Side chains at the interface of a short chain dehydrogenase minibinder

The target is a short chain dehydrogenase from Pseudomonadota, possibly one domain of the protein. Its site comprises a strand, a largely nonpolar helical face, a second helical patch and nearby loops. The 67-residue minibinder meets it with a strand, two helices and loops of its own.

Target sequence: MNNAGIFDPADGAPGAASIGAVRRVMEVNFIGALAMTQAMLPLLRKSPAARIVNLSSSLGSLALNGDSSSTYYAQQFIGYNASKAAMNMLTVQLHEALKSDGVKVNSVSPGFVKTDLTGYGTMSPEGGARLPVHFALHAGESGLFVEPDGRSPW

Starting binder sequence: MKKYLVPFSNGNTVFYFEGSDEVYEEALRIQEEVEEKIAERSGYDFEADKKLKKFNEALERLEEEEQ

The two are predicted to dock like this:
Amino acid sequence: MNNAGIFDPADGAPGAASIGAVRRVMEVNFIGALAMTQAMLPLLRKSPAARIVNLSSSLGSLALNGDSSSTYYAQQFIGYNASKAAMNMLTVQLHEALKSDGVKVNSVSPGFVKTDLTGYGTMSPEGGARLPVHFALHAGESGLFVEPDGRSPW
Amino acid sequence: MKKYLVPFSNGNTVFYFEGSDEVYEEALRIQEEVEEKIAERSGYDFEADKKLKKFNEALERLEEEEQ
């Protein structure tokens, strides 16, 4: 399972996940993104056109994780999934904070990137980069959570 | 004025902005400083992450196609 951000093999269901793994995943995937955004913000506000693409995942959708008919329901990686839900909150709050500056902020899921080791996934690394690059270079919208098939529920 | 993409090392966030070469160099310096601190706190080895390397290569290729 290779999405944007890190995954730790000691992550798992809430009752079993290594706390150290969860801390590491949150530190890289969410805390790191927040710190980077804060540091970049002065440059972004000065740009005549700026965009932020937060690499999220449908695994971070609260709606899909709670829906027993969803393919994401059984994917219980509490550290990873929580880190991507936190990225979605970052998008929601950055969108509102920066819209008067004209900065577009979106959460984008690159799709389920296939790796050589797992064989799971529906998309190559190049395919996974396509939607993020499109939103970064071209999006006129802001405050969305999207995946290759369209809008994703939060 | 040039168009820049600056990804976080493992693709967590991609920033797009327009600016001078000096602004871009500043953005790269900021990225390195923040990533060093995250690596220290988390123990994560950004240099060893092969999926990140492939993703960044794809970003560069797709960005070049837009030129």

Every structure and outcome here is computed, with the effects judged at a predicted interface, and none is measured. Each mutant is built on and compared with the working design, the best so far. Edits always name binder residues.

1. Where does Y16A+S42A land relative to the starting design? Prediction: on par, so the start remains the working design. On the binder's second strand, A16 gives up the tyrosine's packing against target A49, A50, R51 and L137, but keeps its backbone hydrogen bond to target R51. In the first helix, A42 touches target E27 as serine does. The ring appears dispensable.

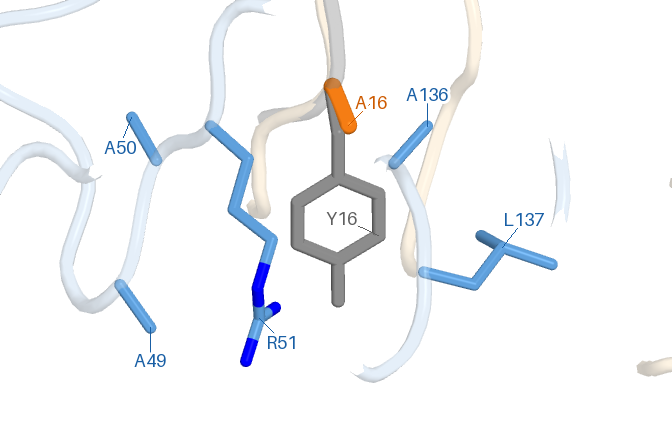
Y16A is shown with the old side chain gray, the new one orange, and target A49, A50, R51, A136 and L137 blue. Only one of the repeated predictions is pictured each time, with dashes for its possible hydrogen bonds; a bond that most other predictions lack is treated as absent in the text.

2. Can the G11W mutant out-bind the working design? Prediction: no, it ties, and the edit is dropped. The loop glycine only grazes target A4 and L55, whereas tryptophan lies against target L55, A129, P132 and V133. Covering that nonpolar surface may be offset by losing glycine's backbone freedom.

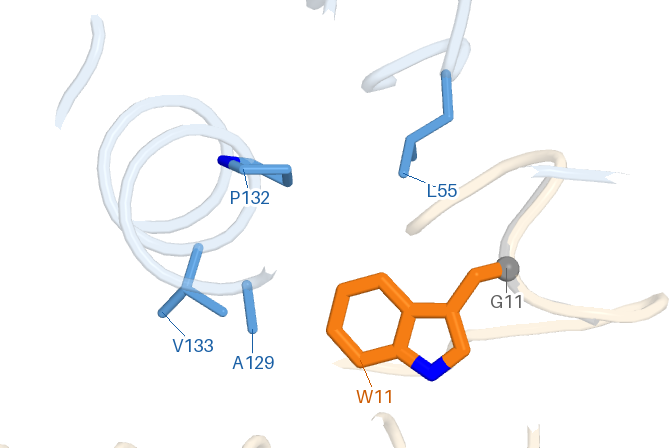
G11W is shown with target L55, A129, P132 and V133.

3. Does F8M+V34F lose affinity for the target? Prediction: no, it gains affinity and becomes the working design. In the first helix, F34 keeps valine's contacts with target A35 and M36 and also reaches A39. In the loop, M8 retains target A33 and M36 but leaves G32. A ring plausibly suits the shallow surface that alanines offer, though neither edit is tested alone.

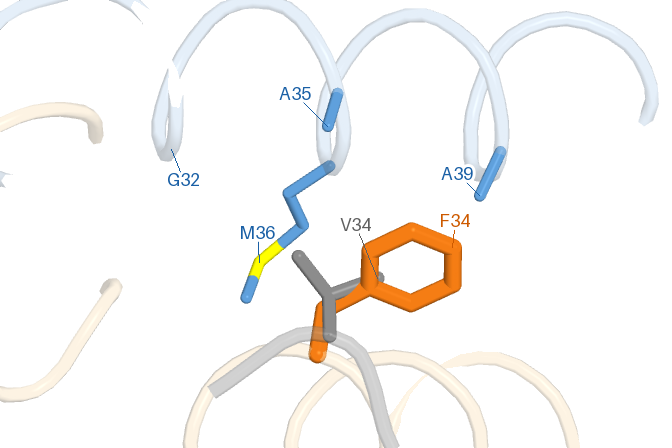
V34F is shown with target G32, A35, M36 and A39.

4. Is A27P+E66A deleterious to binding? Prediction: yes, severely, and both edits are discarded. P27 keeps alanine's contact with target M40 and adds L43, but proline lacks the amide hydrogen a helix needs and may distort the first helix. In the second helix, A66 still touches target L137 but loses the hydrogen bond to target H138. Either edit could contribute.

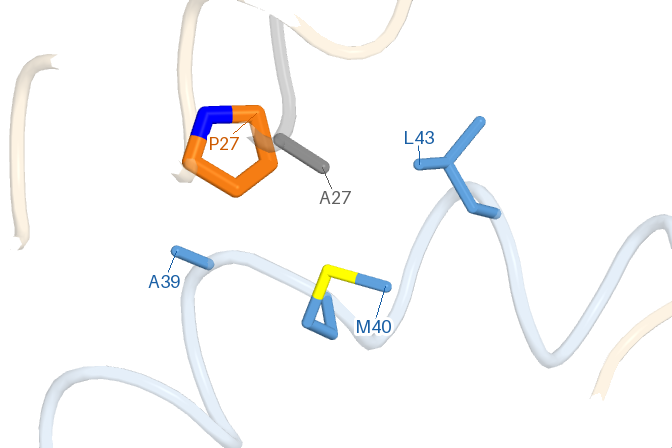
A27P is shown with target A39, M40 and L43, the old binder overlaid on the new pose.

5. S42N would impair recognition of the target. True? Prediction: true, so serine stays. This first-helix position trades its contact with target E27 for packing against target V28 and a backbone hydrogen bond to target R24. Meanwhile, binder N10 and F46 leave target V28, and binder R41 stops packing against target E27. The disturbance to neighbours probably outweighs the new bond.

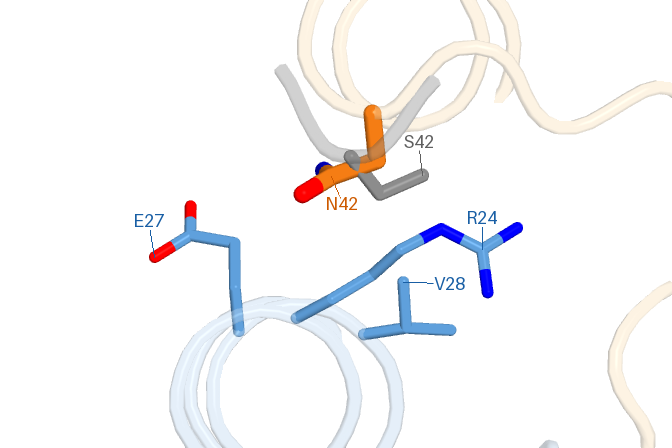
S42N is shown with target R24, E27 and V28.

6. Where does V14N+E66M land relative to the working design? Prediction: below it, so neither edit is kept. N14 preserves the strand's backbone bond with target V53, although asparagine generally suits strands less well than valine. M66 shifts its packing from target L137 to V133 and H134, with a backbone hydrogen bond to target H138. A less stable strand is one possible cause, but the edits cannot be separated.

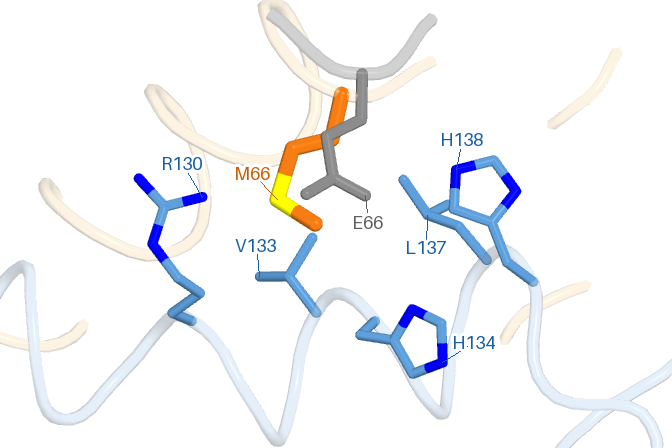
E66M is shown with target R130, V133, H134, L137 and H138.

7. Can the E63F mutant out-bind the working design? Prediction: yes, it can, and E63F is carried forward. In the second helix, glutamate hardly reaches target V133 and L137, while phenylalanine settles against that leucine. A nonpolar ring likely suits this hydrophobic patch better than a charge does. The gain comes even though binder E66 loses its hydrogen bond to target H138.

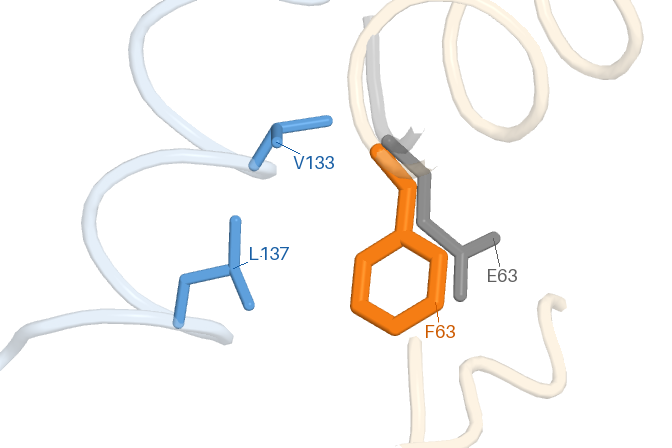
E63F is shown with target V133 and L137.

8. Does the Y16A mutant lose affinity for the target? Prediction: no, affinity is preserved, and the working design keeps Y16. Alanine again retains the backbone bond to target R51 and the contact with target A136 while shedding the ring's other contacts. With the edit isolated, we can infer that this position contributes mainly through its backbone.

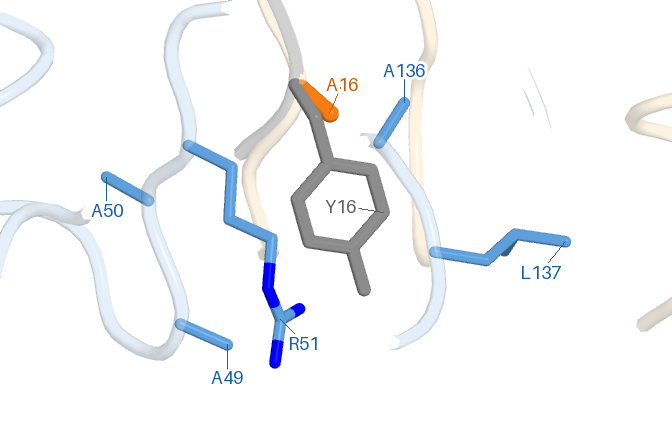
Y16A is shown with target A49, A50, R51, A136 and L137.

9. Is T13W+L59W deleterious to binding? Prediction: yes, strongly, and the pair is dropped. On the strand, W13 exchanges threonine's hydrogen bond to target N54 for packing against target G32, A33 and M36, while binder M8 loses target A33. In the second helix, W59 adds target L55 and P132 to leucine's contacts. Two bulky rings may crowd the interface despite touching more of it.

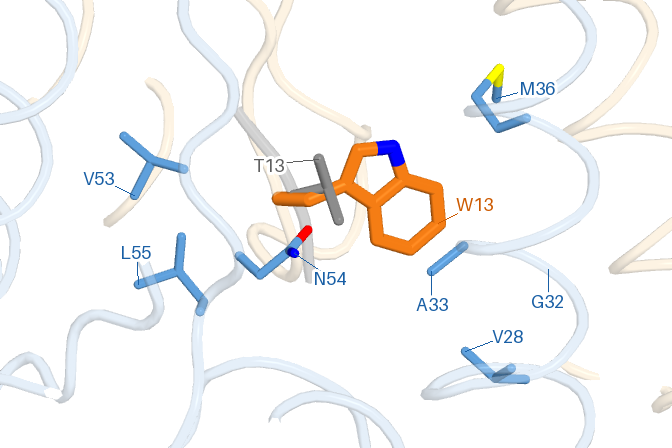
T13W is shown with target G32, A33, M36 and N54.

10. F15G+L59R would impair recognition of the target. True? Prediction: not true; recognition stays steady, and the working design stands. On the strand, glycine surrenders the ring's packing against target M36, T37, M40, L44 and I52. R59 keeps target V133 but leaves A129. Binder M8 and S9 find new contacts that may compensate, but the contacts do not really explain the tie.

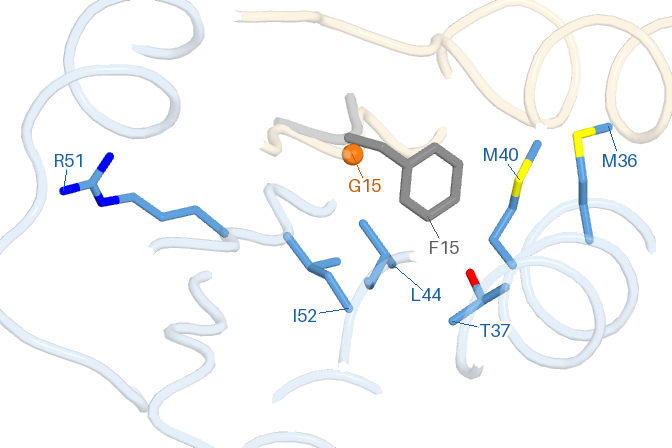
F15G is shown with target M36, T37, M40, L44 and I52.

11. Where does F17L+I30Y land relative to the working design? Prediction: below it, so both edits are set aside. On the strand, F17 rests against target L43 and L44, whereas leucine only brushes the surface. In the first helix, Y30 keeps target A39 but swaps M40 for M36 and L43. Shrinking one side chain and enlarging another may spoil the fit to this nonpolar face.

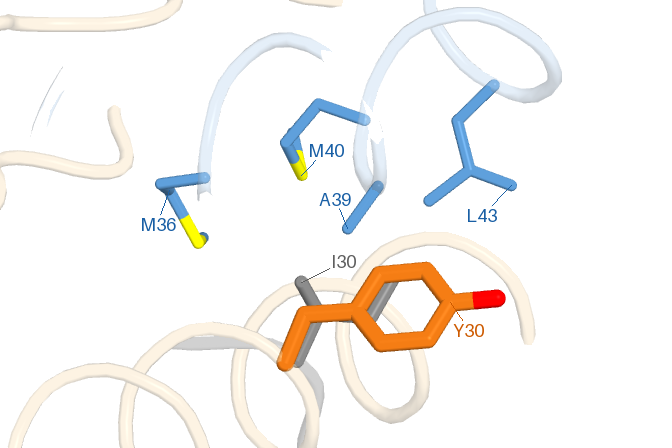
I30Y is shown with target M36, A39, M40 and L43.

12. Can the E18Q mutant out-bind the working design? Prediction: no, it ties, and E18 stays. At this strand position, glutamine keeps the backbone hydrogen bond to target S47 and the packing against P48, but loses both packing and a backbone bond with target A49. The negative charge seems to matter little.

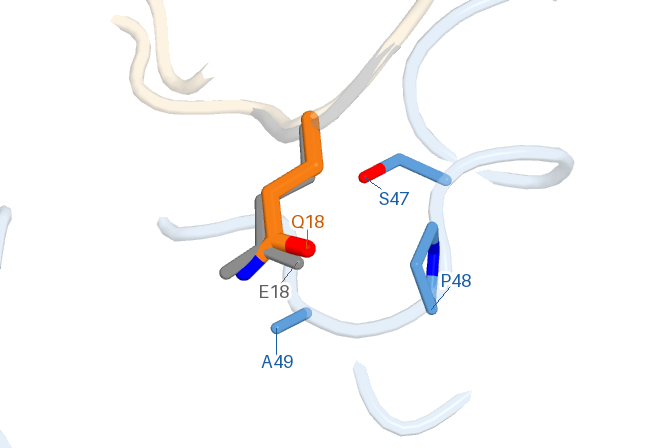
E18Q is shown with target S47, P48 and A49.

13. Does N10G+Y16A lose affinity for the target? Prediction: no, it gains affinity, and both edits enter the working design. In the loop, G10 leaves target V28 but keeps its backbone bond to target G5, and A16 keeps its own to target R51. Since Y16A alone ties on the same background, N10G probably makes the difference, perhaps by easing the loop's turn. Binder G11 also gains a bond to target G5, but that appears with the neutral E18Q too and cannot alone explain the gain.

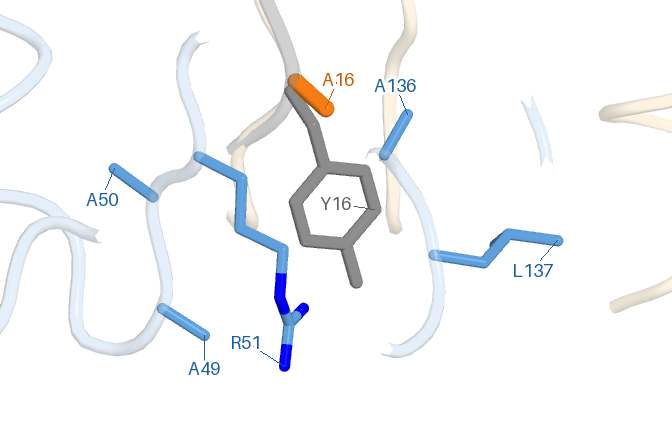
Y16A is shown with target A49, A50, R51, A136 and L137.

14. Is M8F+K54W deleterious to binding? Prediction: yes, so M8 and K54 remain. F8 regains target G32, but binder Q31 and E35 lose target M36. In the second helix, W54 touches target P125 just as lysine does. Together with mutant 3, this suggests that flexible methionine fits the loop better, though a second edit clouds both comparisons.

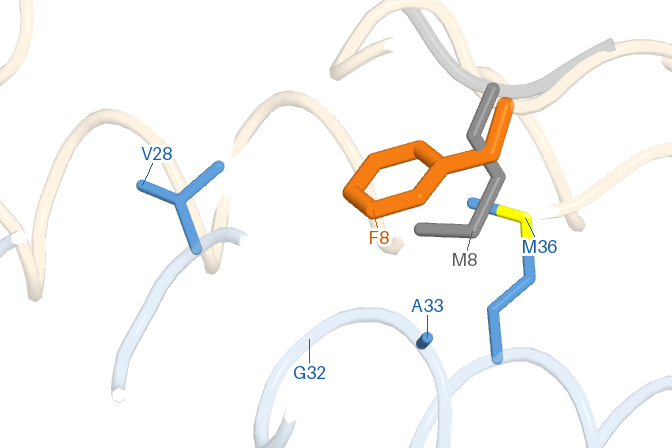
M8F is shown with target V28, G32, A33 and M36.

15. A58W+L59W would impair recognition of the target. True? Prediction: true, by a wide margin, and neither edit is kept. W58 touches target P125 and E126, as alanine already does, while W59 moves from target A129 to P132 and V133. Contacts also shift along the binder's strand, suggesting that bulk on the second helix displaces the binder. Both mutants containing L59W fare far worse, although neither isolates it.

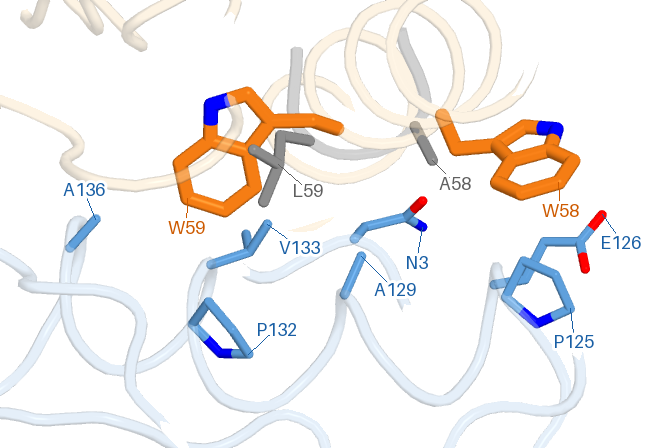
A58W+L59W is shown with target P125, E126, A129, P132 and V133.

16. Where does F15M+E18L land relative to the working design? Prediction: below it, and the pair is discarded. M15 holds target T37, M40 and L44 but loses M36 and I52, while L18 lets go of target A49. Thinner packing is a tempting explanation, yet mutant 10 ties without any side chain at position 15, and E18Q ties without target A49. The contacts leave this result unexplained.

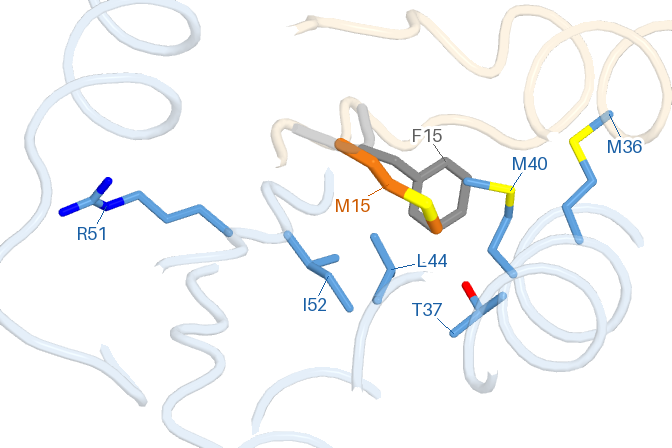
F15M is shown with target M36, T37, M40, L44 and I52.

17. Can N12I+E18V out-bind the working design? Prediction: no, it ties, and the working design stands. In the loop, I12 replaces asparagine's hydrogen bond to the backbone of target V28 with nonpolar packing, keeping its backbone bond to target L55. V18 preserves the backbone bonds to target S47 and A49. These retained bonds may explain the tolerance.

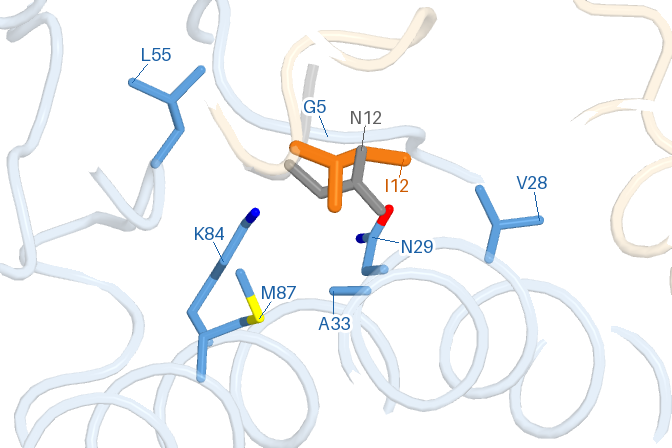
N12I is shown with target V28, N29, A33 and L55.

The best design overall is mutant 13, which carries F8M+N10G+Y16A+V34F+E63F. It is predicted to bind far better than the start, and its interface is modelled with confidence.

Final binder sequence: MKKYLVPMSGGNTVFAFEGSDEVYEEALRIQEEFEEKIAERSGYDFEADKKLKKFNEALERLFEEEQ

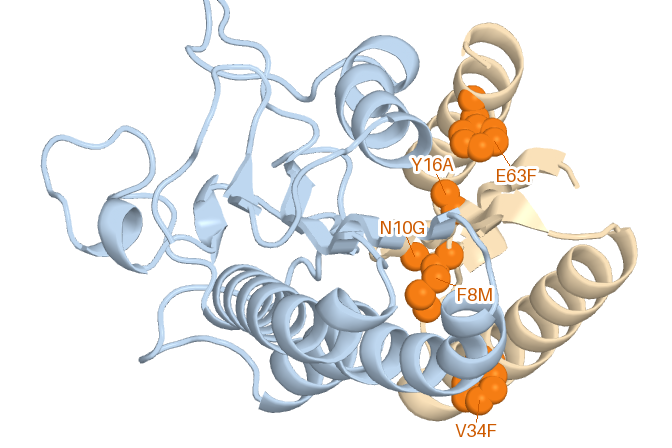
The final complex shows the target in pale blue and the binder in pale orange, with side chains that differ from the start as orange spheres.

So what does this target want? The predictions favor a binder whose backbone pairs with the target's, through positions 12, 14, 16 and 18 opposite target L55, V53, R51 and A49. Alanine suffices at binder position 16, position 18 needs no charge, and glycine appears to suit position 10 beside target G5.

Around that pairing, they favor fitted nonpolar side chains. Binder M8 and F34, favored as a pair, join A27, I30, F15 and F17 over the target helix bearing M36, M40 and L43, although F15 can be lost in at least one combination. On the other patch, the clearest single gain comes from binder F63 against target L137.

The predictions argue against asparagine at binder position 42 and, on the less certain evidence of paired edits, against proline in the first helix, tryptophan at 13, 58 or 59, asparagine at 14, and F17L+I30Y. Extra bulk that merely touches more of the target brings no dependable gain in predicted binding.